# Nanobody design against an alphaproteobacterial SAM-dependent methyltransferase

Target, a SAM-dependent methyltransferase from Alphaproteobacteria: MKSWMKTNDVLLDQYYTRQHVAQNLYGVFQKFRNPGRYQLVEPSAGTGSFFRLMPQGSLAFDVDPKYPGIRTADFLSVEIRSEREVAVVGNPPFGRNASMAVRFFNHAAWQASVIALILPRTFRKASIENRLDRNFHLIHEETVQRDAFLFRSKQYDVPAVFQIWERRDDLRELRHVAIHHPDFSWTTADRADFGIQRVGARAGRVHRDFTRSPSSHYFIRGNVESIMKRLNFTKVVHNVAGNPSLSKSEIVSLYRQLTGR

Starting nanobody, numbered sequentially along the chain: ELQLVESGGGLVQAGGSLTVSCAASGFIFSNDRMGWSRQAPGKERELVAYISTDGSTYYEDTVKGRFTISRDNAKNTLYLQMNSLKPEDTAMYYCARISFRNGPRWYWGQGTQVTVSG

Computed backbone of the complex, before any changes:
């Protein structure tokens, strides 16, 4: 955030901070698309932070609306009917491991030509991008600071980005997601040389407790335990909505960075 | 004239499999996004799966891993292979097409009934 966007103490109260953040991000959207040319939709509007900035005739949906004019509905069941192309602008629920954010994105992608959403920072990961509609191409991204969100919900500590995507006829190239490496293999607890914790506060912890559940632990065969202990997982375990977690591709990537192989 | 005609519905036991089809005409099938939606009695219509022009697929979480959407461009036919069926999959299944010319325009078939008995 640039210093010219700071305001006096009156504008820093809880109400103005939310309004100021929504105004700034909507202003960013407007640099890329003219709102008057679209049927605008806020998909999970809550208090309508974007909806109240939109032109007359814009649509907003929420299962429990907190602002006049928002329609009571689950966006994942909504079919937008309009003579204009649809632009979806908002802040959807993130869900465990960004699962709800991906669902909202792809439901929007089914029927929209522009998507401008506040999303979990995990949308930077290849594994998430490869799950998004390939007709959509990222045209803008910026980081949204945590203090920009005054959450009365339990999700207020999750880092976020604001991303603008556009539909094109050509397909986005899938990003390579390597989950295999010649030096080791993913296996079961009874065949493993060691385990690594996948989920939770200790995600990345290397151990030899083979009684642990495969739903929360990876089991690895290969003479690489000492190398795996040296991997720095700090930057990747917090690229998720909710609990810290690791993917196989992140482990492979960090392993390659450390070993040069 | 645009037509979407579903077929292949029926009664099936829980845990069983069924394939529904949608015969399409009146548009260039390979150029459009196609999908399946379903509506159970007393519930809203919900998207089940869709297939993009490149063949990439999307599935709702409740059917992911059990259902497979596919298409045969030579036959102008959309398919939904349903495995490990549950009583809660009981619904009218609709073939859907969305056109983006002058905004989103939805086209539906008449539906085919799938009933899953325990």
């Amino acid at each position: 955030m640039k210093s010219w966007m700071k305001t006096n103490d009156v504008l820093l109260d809880q109400y103005y901070t939310r309004q100021h953040v929504a105004q700034n991000l909507y202003g960013v959207f407007q640099k890329f698309r003219n709102p008057g040319r679209y049927q605008l939709v806020e998909p999970s509007a809550g208090t309508g932070s974007f909806f109240r900035l939109m032109p007359q005739g814009s649509l907003a949906f929420d299962v429990d609306p907190k602002y006049p004019g928002i329609r009571t509905a689950d966006f994942l069941s909504v079919e937008i009917r309009s003579e204009r192309e649809v632009a979806v602008v908002g802040n959807p629920p993130f869900g465990r491991n960004a699962s709800m954010a991906v669902r909202f994105f792809n439901h929007a992608a089914w029927q929209a030509s522009v998507i401008a959403l506040i999303l979990p920072r995990t949308f930077r990961k290849a594994s998430i991008e490869n799950r998004l509609d390939r007709n959509f191409h990222l045209i803008h991204e910026e980081t949204v600071q945590r203090d920009a969100f005054l959450f009365r919900s339990k999700q207020y500590d999750v880092p976020a980005v604001f991303q603008i995507w556009e539909r094109r006829d050509d397909l986005r190239e899938l990003r390579h997601v390597a989950i295999h490496h010649p030096d080791f293999s993913w296996t079961t607890a009874d065949r493993a040389d060691f385990g690594i914790q996948r989920v939770g506060a200790r995600a990345g912890r290397v151990h030899r407790d083979f009684t642990r559940s495969p739903s929360s632990h990876y089991f690895i065969r290969g003479n690489v335990e000492s190398i795996m202990k040296r991997l720095n997982f700090t930057k990747v375990v917090h690229n998720v909505a909710g609990n810290p977690s690791l993917s196989k591709s992140e482990i492979v990537s960090l392993y390659r960075q450390l070993t040069g192989r | 004239e645009l037509q979407l005609v579903e077929s292949g519905g029926g009664l099936v036991q829980a845990g069983g499999s069924l394939t529904v089809s949608c015969a399409a005409s009146g548009f260039i099938f390979s150029n459009d996004r196609m999908g399946w939606s379903r509506q159970a009695p007393g519930k809203e219509r919900e998207l089940v799966a869709y297939i993009s022009t490149d063949g990439s697929t999307y599935y709702e979480d409740t059917v992911k891993g059990r259902f497979t959407i596919s298409r045969d461009n030579a036959k102008n036919t959309l398919y939904l292979q349903m495995n490990s069926l549950k009583p809660e999959d009981t619904a009218m299944y609709y073939c859907a097409r969305i056109s983006f010319r002058n905004g989103p325009r939805w086209y539906w078939g008449q539906g085919t009934q799938v009933t899953v008995s325990g």

All structures and outcomes described here are computed predictions, not experimental measurements.

## CDR1 and CDR3 around target Trp110

Should the binder carry Arg33Tyr/Gly103Gln/Arg105Gln, its predicted affinity for the target falls below that of the starting design, which remains the parent. In CDR1, Arg33 forms a salt bridge with target Asp133, hydrogen bonds to target Asn135 and the Ala109 backbone, and rests against target Trp110. Gly103 and Arg105, in CDR3, only graze the loop around target Glu83. The mutant cannot be placed reliably on the target, so its contacts are unknown. Losing the charge at position 33 is a plausible cause, but the three substitutions are not separated here.

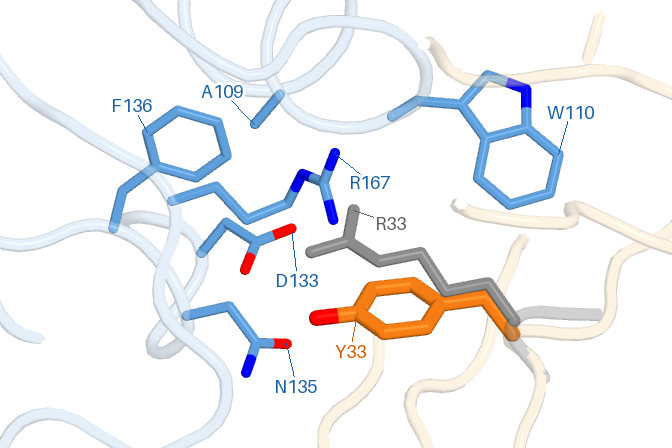
Arg33Tyr is overlaid on the parent's pose, with the old side chain gray, the new one orange and target residues, including Trp110, Asp133 and Asn135, blue. The close-ups each come from a single predicted structure, whose polar contacts are dashed; the discussion ignores those that don't recur across predictions.

The modelled interaction between the target and the Phe100Leu mutant suffers. The parent's Phe100, in CDR3, lies against target Gln111 and Arg167, whereas the mutant has no dependable binding pose. A flat ring can stack against amide and guanidinium groups, and a branched leucine may fit them less well. Phe100 stays.

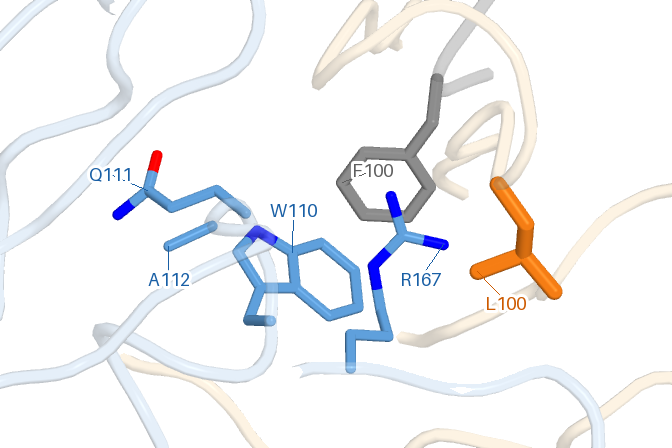
Phe100Leu is shown with target Trp110, Gln111, Ala112 and Arg167.

Met34Ile/Tyr58Phe/Phe100His versus the parent: the two are predicted to bind about equally. Residue 34 in CDR1 only brushes target Trp110 in either form, and residue 58 in CDR2 still meets target Asn106 without its hydroxyl. His100 keeps the contacts with target Gln111 and Arg167 and adds a hydrogen bond to the Trp110 backbone. This fits a preference for a flat ring at 100, although the substitutions could be offsetting one another. None is carried forward.

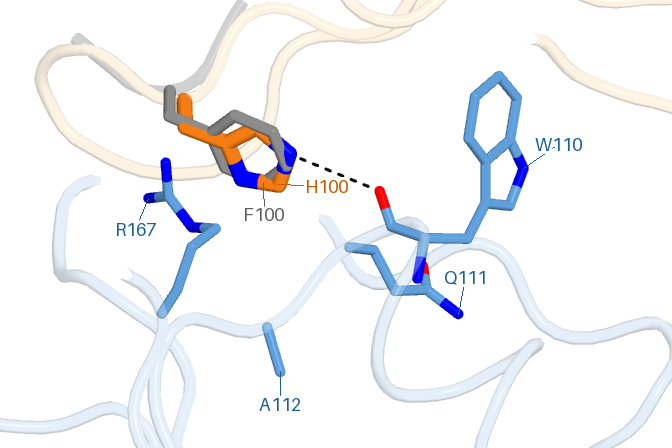
Phe100His is shown with target Trp110, Gln111, Ala112 and Arg167.

Asn31Asp/Gly103Tyr seems to help predicted binding a great deal, and this mutant becomes the parent. Residue 31 in CDR1 makes no lasting contact before or after. Tyr103 settles against target Glu83, which glycine only skimmed. Elsewhere, binder Ala96, Phe100 and Arg105 gain packing with target Trp110, Ala112 and Glu83 respectively, while binder Pro104 leaves target Ser82 and Val86. Exchanging a flexible glycine for a broad ring may reseat CDR3, but a contribution from Asp31 cannot be excluded.

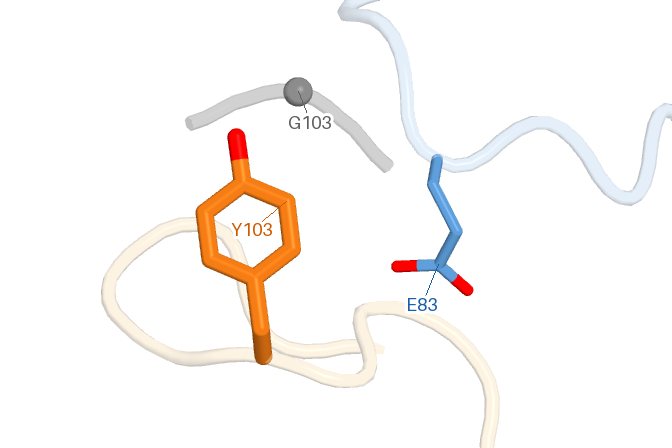
Gly103Tyr is shown beside target Glu83, with the earlier binder overlaid on the mutant's pose.

Should the binder carry Met34Tyr/Ile98Trp, its expected affinity falls sharply. The parent's Ile98, in CDR3, fits against target Trp110 and Gln111, while Met34 hardly reaches the target. No trustworthy pose emerges for the mutant. Tryptophan may overfill the space at 98, or tyrosine may disturb the fold at 34, a position that usually faces the nanobody core. Both substitutions are dropped.

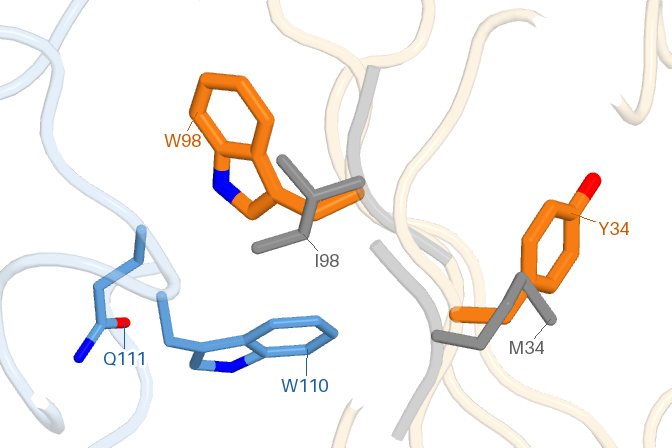
Met34Tyr/Ile98Trp is shown with target Trp110 and Gln111.

## CDR2 beside the target helix

The computed interaction between the target and the Met34Leu/Tyr50His/Ser52Thr mutant benefits, and all three substitutions pass into the parent. Leu34, like methionine, makes only glancing contact with target Trp110. In CDR2, Thr52 just reaches target Asp133, where serine had no stable contact. His50 still leans on target Trp110 but gives up tyrosine's hydrogen bonds to target Asp133 and the Asn106 backbone. Binder Glu60 switches its salt bridge from target Arg103 to Lys2, and binder Arg105 gains a hydrogen bond to the backbone of target Glu83. These mixed changes do not readily explain the gain.

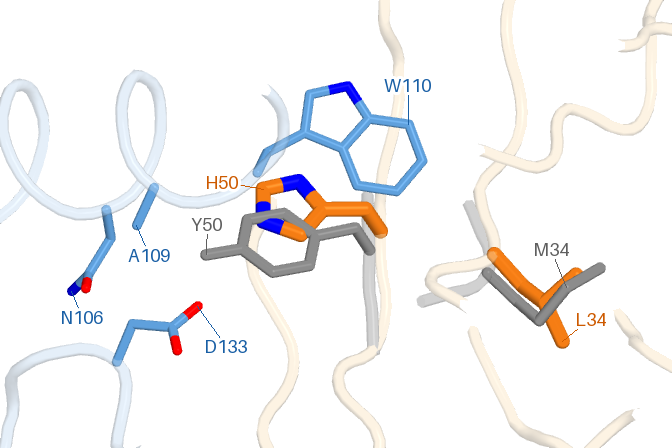
Met34Leu/Tyr50His is shown with target Asn106, Ala109, Trp110 and Asp133.

## Polar contacts with target Asp169 and Asp133

Arg101Gln versus the parent: the mutant is predicted to bind far more weakly and is set aside. Arg101 in CDR3 forms a salt bridge with target Asp169, whereas glutamine finds no steady partner. Binder Phe100 also loses target Ala112, and binder Arg105 loses its hydrogen bonds with target Glu83. A few contacts appear elsewhere, but the pattern suggests that the charge pair helps position the surrounding loop.

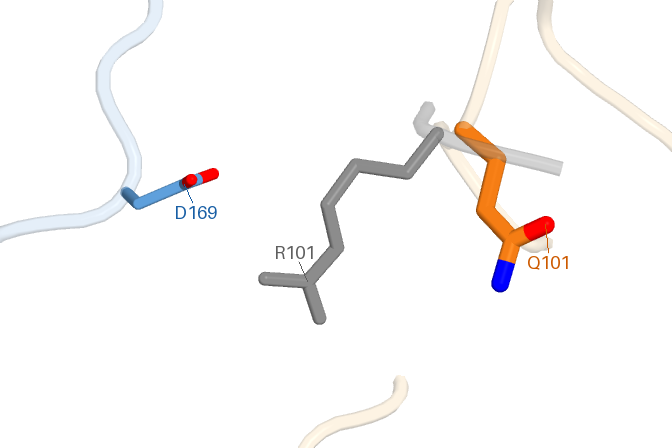
Arg101Gln is shown with target Asp169.

Arg33Tyr alone seems to hurt modelled binding badly, so the parent stands. Arg33 here pairs with target Asp133, hydrogen bonds to Asn135 and lies against Trp110, despite the like charge of target Arg167 nearby. The mutant yields no reliable pose. Tyrosine could in principle pack against tryptophan, so the missing ingredient is probably arginine's charge and hydrogen-bonding geometry.

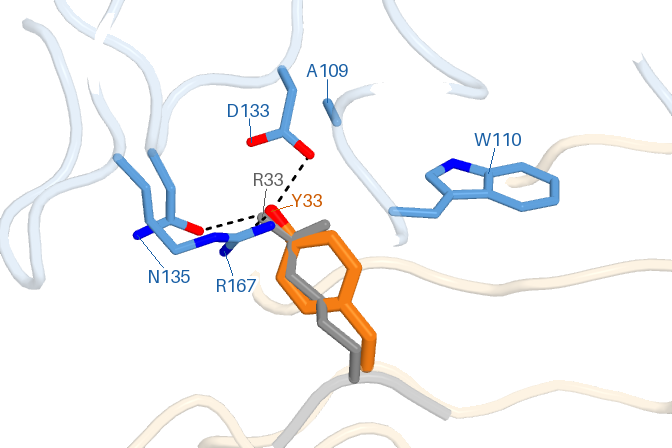
Arg33Tyr is shown with target Ala109, Trp110, Asp133, Asn135 and Arg167.

Should the binder carry His50Tyr, its predicted affinity rises, and this reversion becomes the parent. Histidine offered only packing against target Trp110. The longer tyrosine keeps that, touches target Asp133 and restores the hydrogen bonds to Asp133 and the Asn106 backbone. Binder Tyr58 moves from target Asn106 to Asp133 and the Arg134 backbone, and binder Glu60 regains target Arg103. The earlier gain from Met34Leu/Tyr50His/Ser52Thr therefore probably came from Leu34, Thr52 or both: a favorable combination can conceal a costly substitution.

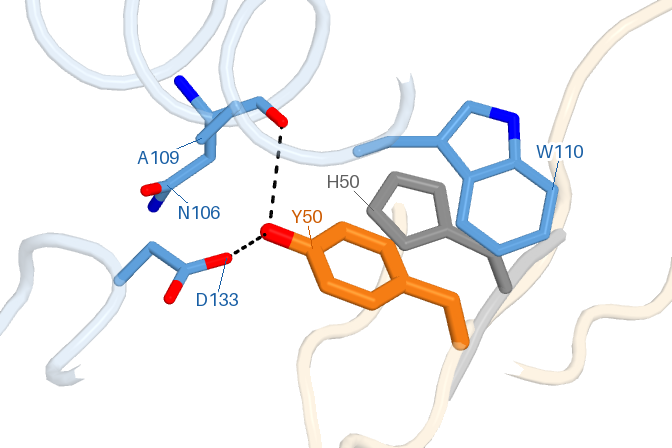
His50Tyr is shown with target Asn106, Ala109, Trp110 and Asp133.

The predicted interaction between the target and the Arg33Ser mutant suffers greatly, and Arg33 is retained. In the parent it engages target Ala109, Trp110, Asp133 and Asn135, while the mutant cannot be positioned with confidence. Since a small polar residue fares poorly as well as a large aromatic one, tyrosine's bulk is unlikely to be the whole problem. Both lack a positive charge on a long, flexible arm.

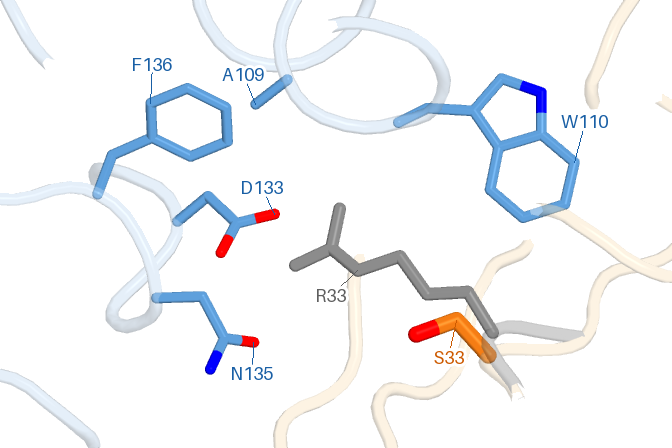
Arg33Ser is overlaid on the parent's pose near target Ala109, Trp110, Asp133 and Asn135.

Arg101Gln versus the present parent, which has Tyr50 back: the mutant is expected to bind more weakly. The salt bridge to target Asp169 again disappears, and glutamine makes no lasting contact in its place. Binder Phe100 again loses target Ala112, and binder Arg33 loses its hydrogen bond to the backbone of target Ala109. The penalty is smaller than before, but two backgrounds now support the value of this charge pair. Arg101 stays.

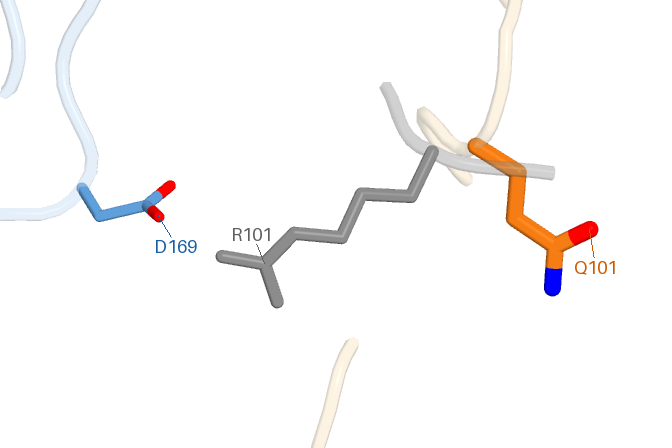
Arg101Gln is shown beside target Asp169.

## CDR2 near target Leu171

Ser56Val seems to help computed binding and is carried forward. Serine at this CDR2 position scarcely meets target Leu171, whereas valine packs against it. A small branched hydrocarbon suits a leucine neighbor, so burial of nonpolar surface is the likely benefit. The gain comes even though binder Arg105 loses hydrogen bonds to the backbones of target Ser82 and Arg84.

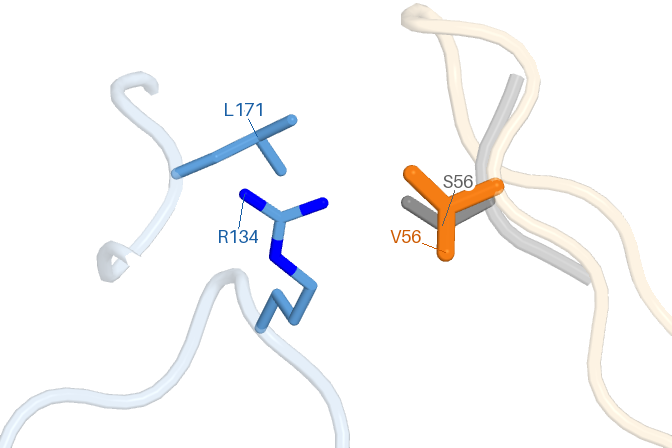
Ser56Val is shown with target Arg134 and Leu171.

## The side chains flanking target Trp110

Should the binder carry Ala96Trp, its modelled affinity drops steeply. Ala96, at the base of CDR3, sets its methyl group against target Trp110, and the mutant has no credible pose. The target's indole probably needs the room that alanine leaves, which a second indole would crowd. The parent is unchanged.

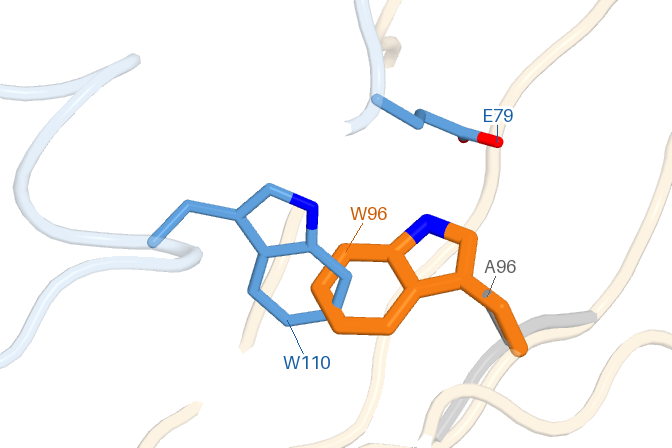
Ala96Trp is overlaid on the parent's pose with target Glu79 and Trp110.

With Arg33Tyr placed in the Val56 parent, the predicted interaction with the target suffers severely, and the substitution is not kept. Arginine still links target Ala109, Trp110, Asp133 and Asn135, and tyrosine again leaves the pose unresolved. Improvements in CDR2 apparently do not relieve the dependence on this arginine.

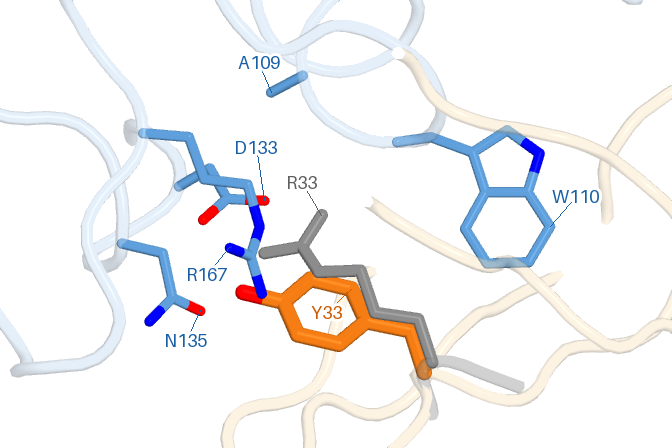
Arg33Tyr is overlaid on the parent's pose with target Ala109, Trp110, Asp133, Asn135 and Arg167.

## The whole interface

The best design carries Asn31Asp/Met34Leu/Ser52Thr/Ser56Val/Gly103Tyr. It is predicted to bind far better than the starting nanobody, and its interface is modelled with confidence.

Its sequence: ELQLVESGGGLVQAGGSLTVSCAASGFIFSDDRLGWSRQAPGKERELVAYITTDGVTYYEDTVKGRFTISRDNAKNTLYLQMNSLKPEDTAMYYCARISFRNYPRWYWGQGTQVTVSG

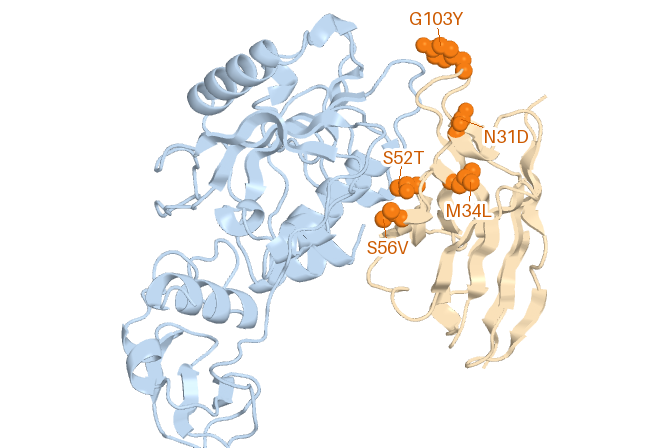
The final complex is shown with the target pale blue, the binder pale orange and the side chains that differ from the start as orange spheres.

The predictions favor a binder that surrounds target Trp110, here with Arg33, Leu47, Tyr50, Ala96, Ile98 and Trp106. The best-supported preference is arginine at 33, which combines that packing with a salt bridge to target Asp133. Tyrosine is favored over histidine at 50, probably for its hydrogen bonds. Arginine is favored over glutamine at 101, although its salt bridge to target Asp169, seen in earlier parents, is not among the final model's contacts.

Around this center, the predictions lean toward a flat ring at 100 against target Gln111 and Arg167, and a small hydrophobic side chain at 56 against target Leu171. The binder's Asp31/Tyr103 and Leu34/Thr52 are supported only as pairs. Binder Ser37, Arg45, Trp106 and Trp108 all engage target Glu79, but no mutant tests them.

The changes to avoid, on these predictions, are removing the charge at binder position 33 or 101, placing leucine at 100, and adding bulk near target Trp110, whether by Ala96Trp or by Met34Tyr/Ile98Trp together.